Notes on a nanobody for the ChsH2 C-terminal OB-fold domain

The target is the ChsH2 C-terminal OB-fold domain-containing protein from Clostridiaceae, and the binder is a nanobody.

Target sequence: MNKKGEIFTYTIINVASEEFQDKVPYMVAVVKQGENKIFTRIDNYEEGKEVKIGMEVEFSRIDENGSKLYKFI

Starting binder sequence, the first parent: EVQLVESGGGLVQPGGSLRLSCAASGRPLSGYNAAWFRQAPGQEREFVAGITADGIGTLYADSVRGRFTNSRDNSKNTLYLQMNSLRAEDTAVYYCAAFDALGDFSVDLDSLENYWGQGTLVTVSS

Structure prediction before any mutation:
């Protein structure tokens, strides 16, 4: 079972560094999971999605660099 | 080893402004995500603001959004927190922390013990 958490705060990035130019728009968030806070990217964000603090997320995948990404449920 | 030194705290009236700095030494902050935390007496340390390594992504706790702005100047190896419209509830010791972002976008913020600063006190009082 993937651990569940919720969006604690977030930002949507529409202009990115060279590394992320092909991935805009993308979402970076702090996810609250129990008492832990995790700074991560939200894997299944799509342009135009209404995002609110408190929305539920869960572990999505580990990317090619070893980063743990989260996704909206 | 990285050493972080916060400065810029002080006594300020409600509605006032302060700019905090977090200077790093020992290692460059380029390539690191960073965050500001604060701790009031008798309270647990709470997240205040985050910033991505390239400075483009900024995140804020709801209690400070619209009033605080974090930024970074990698050429000076320094993080900044501009605090405007200060309120009594902003009174706390403020800390900065850095965490590795090289190809790794997720990290447990509660595990940053090796990259904490010493803190700077902000008192908001009439």
């Amino acid at each position: 079972m993937n651990k569940k958490g919720e969006i604690f705060t977030y930002t949507i990035i529409n202009v990115a560094s060279e590394e992320f130019q092909d991935k805009v728009p993308y979402m970076v968030a702090v996810v609250k999971q129990g008492e832990n806070k995790i700074f991560t990217r939200i894997d299944n964000y799509e342009e135009g999605k209404e995002v609110k603090i408190g929305m539920e997320v869960e572990f999505s995948r580990i990317d090619e660099n070893g980063s743990k990404l989260y996704k909206f449920i | 080893e990285v050493q972080l030194v916060e400065s810029g705290g002080g006594l300020v009236q409600p509605g006032g402004s302060l700019r905090l700095s977090c200077a790093a030494s020992g290692r460059p902050l380029s390539g690191y995500n960073a965050a500001w935390f604060r701790q009031a007496p008798g309270q647990e340390r709470e997240f205040v603001a985050g910033i991505t390594a390239d400075g483009i992504g900024t995140l804020y706790a709801d209690s400070v959004r619209g009033r605080f702005t974090n930024s970074r100047d990698n050429s000076k190896n320094t993080l900044y927190l501009q605090m405007n419209s200060l309120r009594a509830e902003d009174t706390a010791v403020y800390y900065c922390a850095a965490f590795d972002a090289l190809g790794d976008f997720s990290v447990d913020l509660d595990s940053l013990e090796n990259y904490w600063g010493q803190g700077t006190l902000v008192t908001v009082s009439s």

The structures and binding effects described here were all computed, not measured, and any of them could be wrong.

The first candidate carried three edits: Gly57 to Leu in the CDR2 loop, and Gly103 to Tyr and Val107 to Phe in CDR3. In the parent, Gly57 only skimmed the target's Thr11 and Ile13, the backbone of Gly103 hydrogen-bonded to the target's Ser67, and Val107 paired backbone to backbone with the target's Phe39. With these edits, the binder was predicted to form its complex far less readily, so the parent was kept. The model gave no reliable placement for the new side chains. One plausible reason is bulk, since two glycines had been replaced by much larger residues.

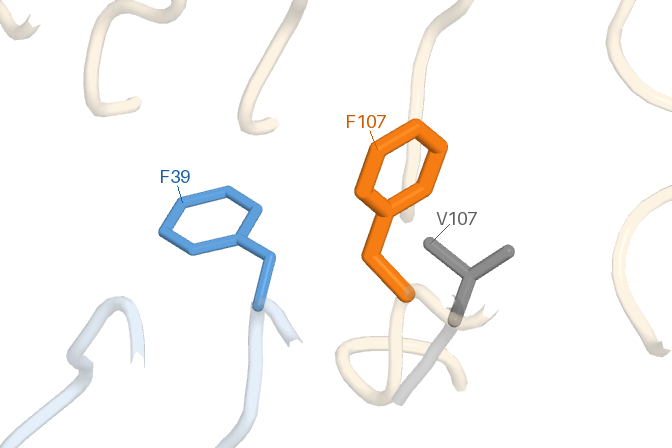
Close-up of Val107 to Phe, with the old side chain in gray, the new one in orange and the target's Phe39 in blue. Each close-up shows one of several predicted models, with close polar atoms joined by dashes; some don't hold up in repeat predictions, and the text doesn't count them.

The next candidate combined Phe99 to Leu, Leu102 to Gly and Leu112 to Pro, all in CDR3. Phe99 lay against the target's Phe39, while Leu102 and Leu112 had no lasting contact with the target. Introduced together into the parent, the edits produced a predicted gain in binding, and this candidate became the new parent. Leu99 still rested on Phe39, and the binder's Ser106 gained a hydrogen bond with the target's Thr40. Leucine is also greasy, which may be why it could stand in for phenylalanine, but the gain cannot be assigned to any one edit.

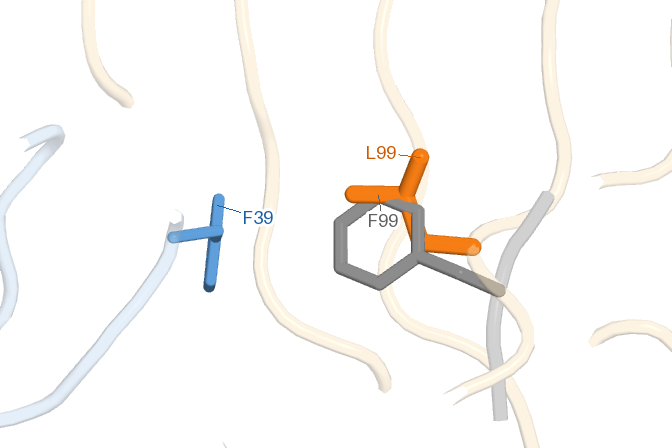
Close-up of Phe99 to Leu beside the target's Phe39.

Two CDR3 edits followed, Phe105 to Ile and Leu109 to Asn. In the new parent, Phe105 sat against the target's Thr40 and Arg41, and its backbone hydrogen-bonded to Ser67. Leu109 covered the target's Val30, Lys37 and Phe39 and paired through its backbone with Lys37. The predicted consequence was severely weakened binding, and the parent stayed. No dependable pose emerged. Asparagine is polar and probably suited the greasy surface of Val30 and Phe39 poorly.

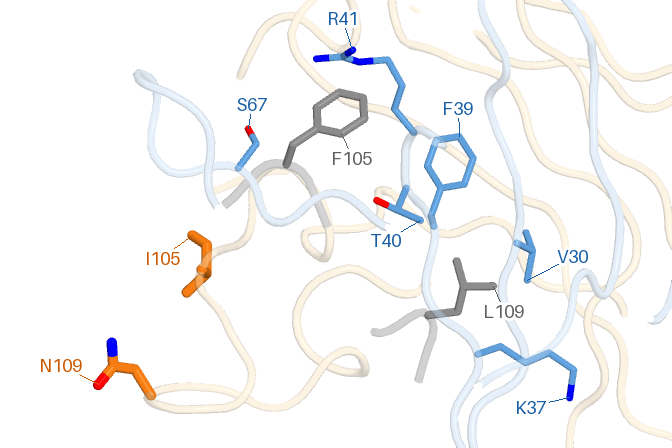
Close-up of Phe105 to Ile and Leu109 to Asn, laid onto the earlier design's pose, with the target's Val30, Lys37, Phe39, Thr40, Arg41 and Ser67.

The fourth candidate brought Ile51 to Phe and Gly57 to Thr in CDR2, with Ser106 to Gln in CDR3. Ile51 grazed the target's Phe39, and Gly57 grazed Thr11 and Ile13. Ser106 did more: it hydrogen-bonded with Thr40, lay against Lys68, and used its side chain to hydrogen-bond to Lys68's backbone. Relative to the parent, the edits made the binder a far poorer one by prediction, and they were dropped. The new side chains could not be placed with confidence. Glutamine is also polar but longer, and it may not have fitted where the small serine did.

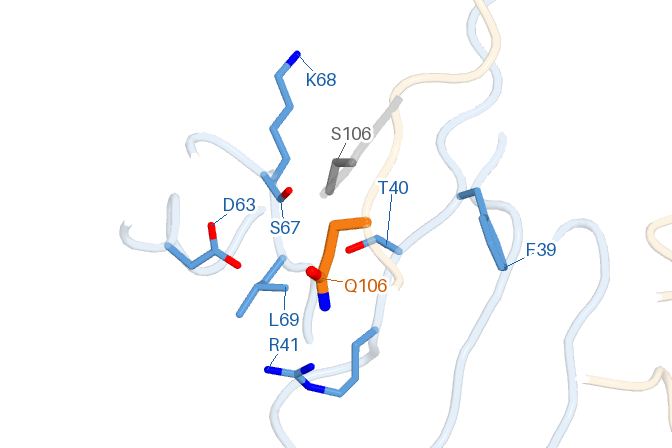
Close-up of Ser106 to Gln, with the target's Phe39, Thr40, Arg41, Asp63, Ser67, Lys68 and Leu69.

Next came Gly31 to Arg in CDR1 and Thr58 to Lys in CDR2. Gly31 had no lasting contact with the target, and Thr58 only brushed Thr11. Judged against the parent, the pair conferred about the same predicted binding, so the parent was not replaced. Arg31 still made no steady contact, and Lys58 still only brushed Thr11. Ser106 lost its hydrogen bond with Thr40. The likely reason for so small an effect is that neither edited side chain did much at the interface, before or after.

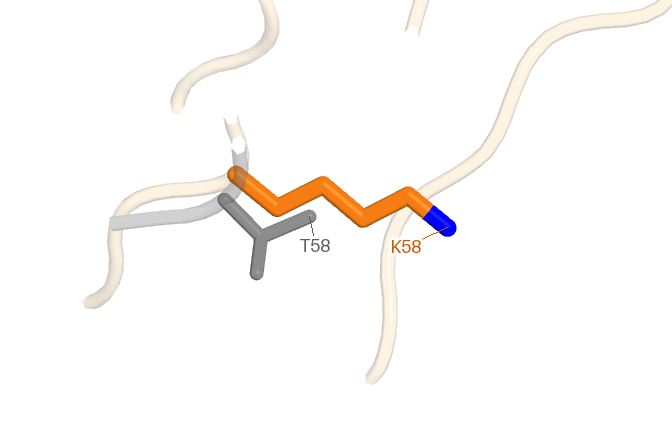
Close-up of Thr58 to Lys, where no target residue is close enough to be drawn.

The sixth candidate held Asp54 to His in CDR2, and Asp104 to Thr and Val107 to Met in CDR3. Asp54 lay at the edge of the target's Ser17 and Tyr26, Asp104 hovered near Gly66, Ser67 and Lys68, and Val107 kept its backbone pairing with Phe39. This triple mutant was classed as affinity-reducing by prediction, and the parent remained. Yet His54 gained packing and a hydrogen bond with Ser17, Thr104 settled on Asn65, and Met107 kept the pairing. Phe105 also reached Tyr26, and Ser106 reached Ser67. Against this, Ile56 came away from the target's Ile13, and Ser106 lost its bond with Thr40. The lost greasy contact at Ile13 may have outweighed the polar gains.

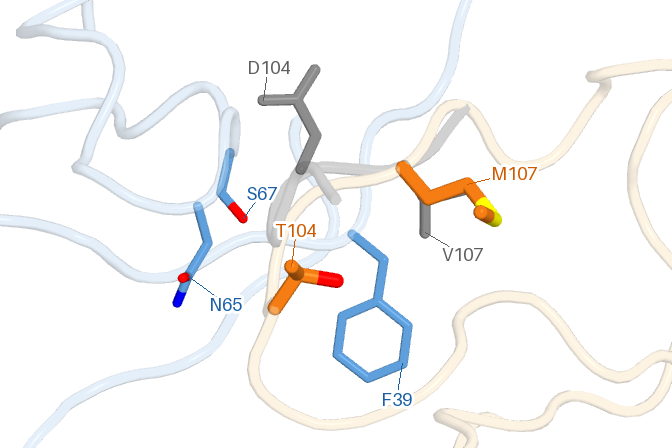
Close-up of Asp104 to Thr and Val107 to Met, the old binder laid onto the new pose, with the target's Phe39, Asn65 and Ser67.

Thr58 to Leu in CDR2 was then joined with Phe105 to Ser in CDR3. Thr58 again only brushed Thr11, while Phe105 sat on Thr40 and Arg41 with its backbone bonded to Ser67. With both edits, the complex was predicted to form far less readily, and the parent was retained. The model no longer held a credible pose. Serine is small and polar, so it probably could not replace the broad contact of the phenylalanine ring.

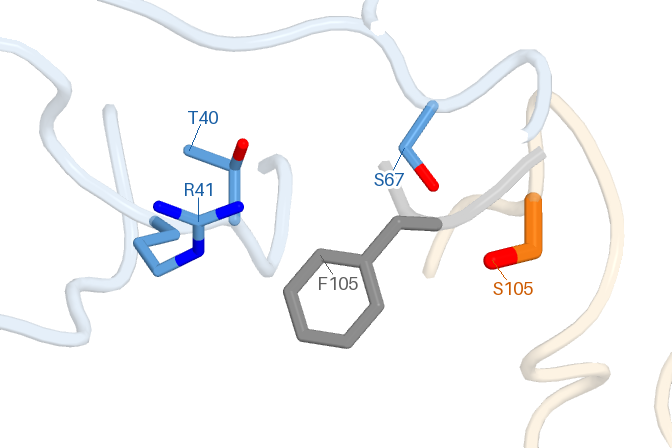
Close-up of Phe105 to Ser, laid onto the earlier design's pose, with the target's Thr40, Arg41 and Ser67.

Another CDR3 set was Phe105 to Tyr, Val107 to Ser and Pro112 to Leu. The first two positions had the contacts already described, with Thr40, Arg41 and Ser67 for Phe105 and with Phe39 for Val107. Pro112 touched nothing steadily. Introduced into the parent, the set produced a large predicted loss in binding, and the parent was unchanged. Tyrosine keeps the aromatic ring, so a missing ring cannot be the explanation. With no trustworthy pose, the contacts do not say which edit was at fault.

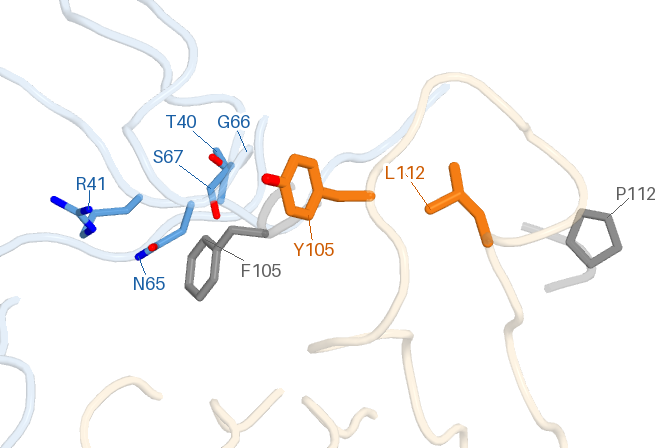
Close-up of Phe105 to Tyr and Pro112 to Leu, laid onto the earlier design's pose, with the target's Thr40, Arg41, Asn65, Gly66 and Ser67.

The following candidate paired Leu59 to Asp in CDR2 with Phe105 to Leu in CDR3. Leu59 had the widest reach of any residue edited so far, lying against the target's Thr9, Tyr10, Thr11, Val28, Ala29 and Phe39. Phe105 had its usual contacts with Thr40, Arg41 and Ser67. The predicted consequence was greatly weakened binding, and the parent stood. The pose was again unreliable. A negatively charged aspartate is a poor match for a patch containing Val28, Ala29 and Phe39, which may explain much of the loss.

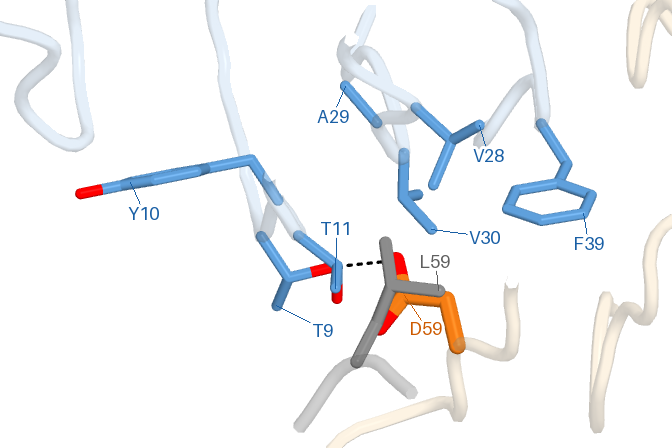
Close-up of Leu59 to Asp, with the target's Thr9, Tyr10, Thr11, Val28, Ala29, Val30 and Phe39.

Three neighboring CDR3 residues changed next: Asp104 to Gly, Phe105 to Gly and Val107 to Asn. Asp104 had only faint contact near Ser67 and Lys68, Phe105 sat on Thr40 and Arg41, and Val107 paired with Phe39. Relative to the parent, this made the binder a poorer one by prediction, so the parent was kept. The whole pose shifted. Asn107 made many new contacts, including hydrogen bonds with Thr40 and with the backbones of Phe39 and Lys68, and it kept the old pairing. Gly105, however, merely neared Asn65, and the binder's Phe47 left the target's Phe8 and Thr9. Losing the large side chain at 105 is a likely cause.

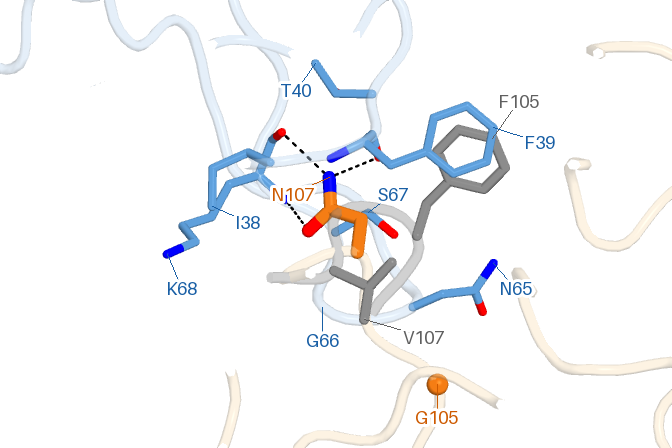
Close-up of Val107 to Asn and Phe105 to Gly, with the target's Ile38, Phe39, Thr40, Asn65, Gly66, Ser67 and Lys68.

The eleventh candidate carried Gly31 to Arg in CDR1 and Asp104 to Gly in CDR3. Gly31 had no steady contact, and Asp104 had only its faint ones near Gly66, Ser67 and Lys68. Judged against the parent, the pair conferred improved predicted binding and became the new parent. Arg31 still touched nothing steadily, and Gly104 lay loosely near Asn65 and Ser67. Ser106 now packed against Thr40 and Ser67 and formed a backbone hydrogen bond to Ser67, although Leu109 lost its packing on Val30 and Phe39. Glycine's small size may have let Ser106 settle closer. The two edits were not separated, but Gly31 to Arg had also been present in the earlier candidate that changed little.

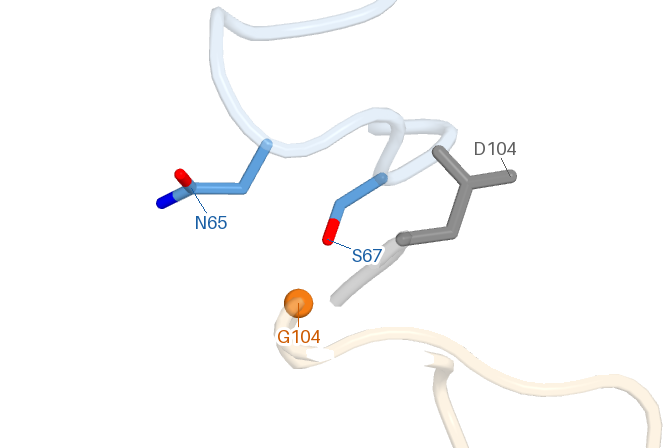
Close-up of Asp104 to Gly, the old binder laid onto the new pose, with the target's Asn65 and Ser67.

Three CDR2 edits came next: Thr52 to Ile, Gly57 to Tyr and Leu59 to Ile. In the new parent, Thr52 lay on Val28, Gly57 grazed Thr11 and Ile13, and Leu59 kept its broad contact from Thr9 to Phe39. This mutant was classed as strongly affinity-reducing by prediction, and the parent held. No firm pose was found. Isoleucine is as greasy as leucine, so polarity cannot account for the loss; the bulk of tyrosine in place of glycine is one possible cause.

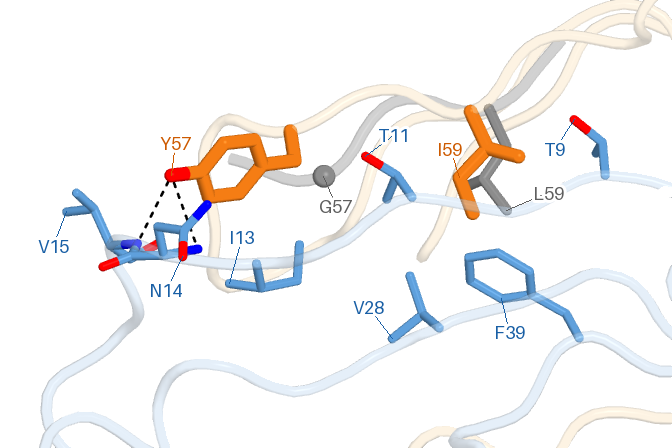
Close-up of Leu59 to Ile and Gly57 to Tyr, with the target's Thr9, Thr11, Ile13, Asn14, Val15, Val28 and Phe39.

Asp54 to Pro and Leu59 to Arg, both in CDR2, were tried together. Asp54 was at the margin of Ser17 and Tyr26, and Leu59 was in its broad greasy contact. With these edits, the complex was predicted to form much less readily, and the parent was left in place. The model lost confidence in the arrangement. Arginine's positive charge probably sat badly among Val28, Ala29 and Phe39.

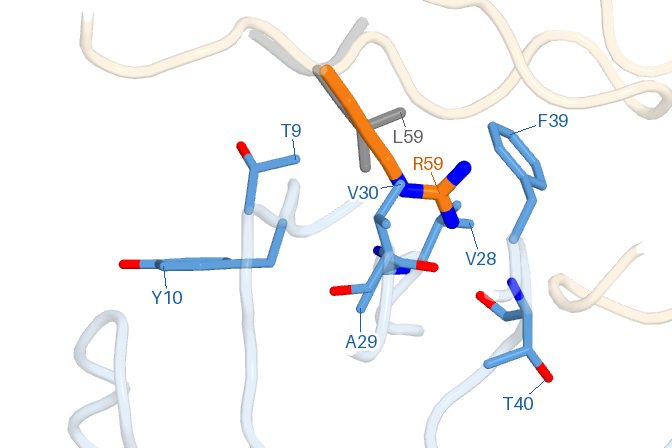
Close-up of Leu59 to Arg, laid onto the earlier design's pose, with the target's Thr9, Tyr10, Val28, Ala29, Val30, Phe39 and Thr40.

Thr52 to Ile returned, this time with Asp110 to His in CDR3. Thr52 lay on Val28, and Asp110 barely reached the target's Asn36. Introduced into the parent, the two edits produced a predicted loss in binding, and the parent was kept. Ile52 in fact touched more of the target, covering Ile13, Val28 and Phe39, and Ile56 gained packing and a backbone pairing with Val15. His110 lost touch with Asn36, and Ser106 lost its hydrogen bond with Thr40. The contacts alone do not explain the result.

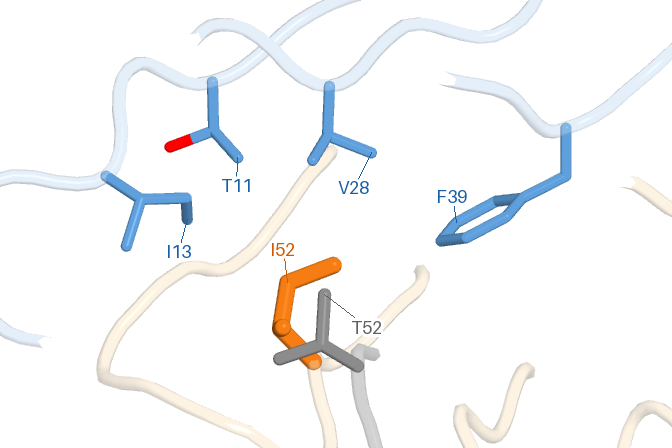
Close-up of Thr52 to Ile, with the target's Thr11, Ile13, Val28 and Phe39.

The next CDR3 pair was Gly103 to Ile and Gly104 to Asp, the second restoring the starting residue. Both glycines lay loosely near Asn65, and Gly104 also neared Ser67. The predicted consequence was weakened binding, and the parent remained. Ile103 had no steady contact, and Asp104 only skirted Ser67. Leu109 regained Val30, but Ser106 lost its hydrogen bonds with Thr40 and Ser67. That loss of polar contacts may be the reason.

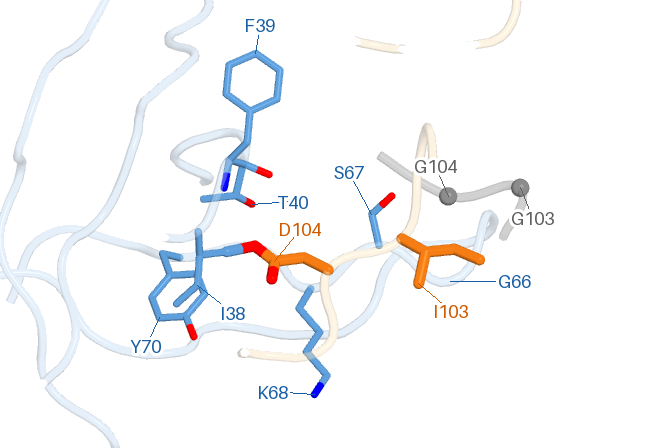
Close-up of Gly104 to Asp and Gly103 to Ile, the old binder laid onto the new pose, with the target's Ile38, Phe39, Thr40, Gly66, Ser67, Lys68 and Tyr70.

Leu99 to Phe, another return to the starting residue, was combined with Gly103 to Ser. Leu99 rested on Phe39, and Gly103 was loosely near Asn65. Relative to the parent, the edits made the binder a far poorer one by prediction, and the parent was not changed. Phe99 still rested on Phe39, Ser103 gained a backbone hydrogen bond to Ser67, and Leu109 regained Val30 and Phe39. Ser106, however, lost its packing on Thr40 and its hydrogen bonds with Thr40 and Ser67. This may have contributed, though it hardly accounts for so large a drop.

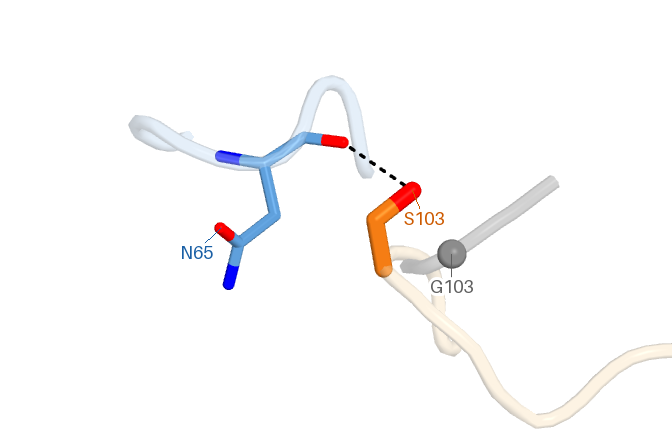
Close-up of Gly103 to Ser, with the target's Asn65.

Another candidate joined Ile56 to Gly in CDR2 with Leu109 to Arg in CDR3. Ile56 packed on the target's Ile13, and Leu109 lay on Lys37 and paired with it through the backbone. Judged against the parent, the pair conferred severely diminished predicted binding, and the parent stood. No sound pose was recovered. Arginine beside Lys37 puts two positive charges close together, a likely source of trouble.

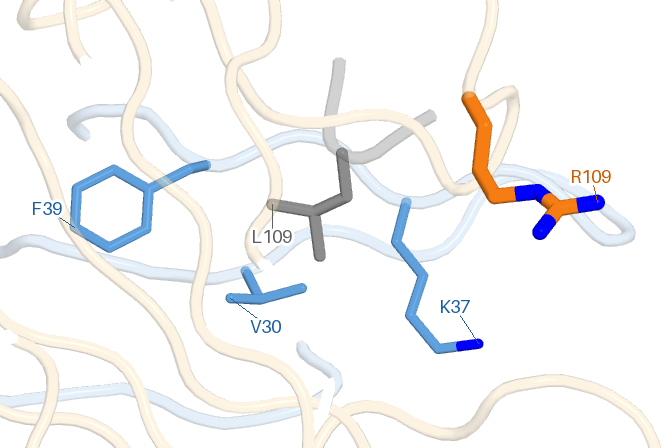
Close-up of Leu109 to Arg, laid onto the earlier design's pose, with the target's Val30, Lys37 and Phe39.

The best design overall was therefore the parent set by the eleventh candidate. It carries Gly31 to Arg, Phe99 to Leu, Leu102 to Gly, Asp104 to Gly and Leu112 to Pro, and is predicted to bind far better than the start, with moderate confidence in its interface.

Final binder sequence: EVQLVESGGGLVQPGGSLRLSCAASGRPLSRYNAAWFRQAPGQEREFVAGITADGIGTLYADSVRGRFTNSRDNSKNTLYLQMNSLRAEDTAVYYCAALDAGGGFSVDLDSPENYWGQGTLVTVSS

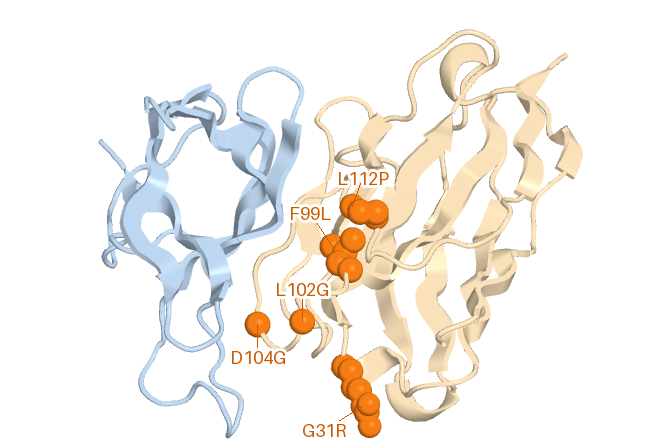
The whole final complex, with the target in pale blue, the binder in pale orange and the side chains that differ from the start as orange spheres.

What the predictions favor for this target is a greasy core with a small, polar contact beside it. In CDR2, Leu59 covers the strand residues from Thr9 to Phe39. Aspartate, arginine and even isoleucine there all came with large predicted losses, so leucine is the choice to keep. Ile56 should stay greasy to meet Ile13. In CDR3, position 105 favors phenylalanine: isoleucine, leucine, tyrosine, serine and glycine all appeared in poorer candidates. Leu109, beside Lys37, should not become asparagine or arginine. Position 99 needs a greasy residue against Phe39, with leucine apparently preferred to phenylalanine.

The polar part rests on Ser106, whose small side chain meets Thr40, Ser67 and Lys68; the one longer replacement, glutamine, fared badly. Val107 contributes a backbone pairing with Phe39. Methionine and asparagine kept that pairing, yet no replacement there came with a gain. Glycine looks best at 104, and at 57 and 103 nothing larger helped. Thr52 is also better left alone, since isoleucine appeared in two poorer candidates despite touching more of the target. Position 58 seems to tolerate lysine.

The things to avoid are charge in the greasy patch, added positive charge beside Lys37, and bulk where the loops carry glycine. Nearly every lesson comes from edits made in company, so each is a preference to test singly, not a settled rule. Asn33, Phe47, Tyr60 and Arg65 also touch the target in the model but were never edited, so how much they matter remains open.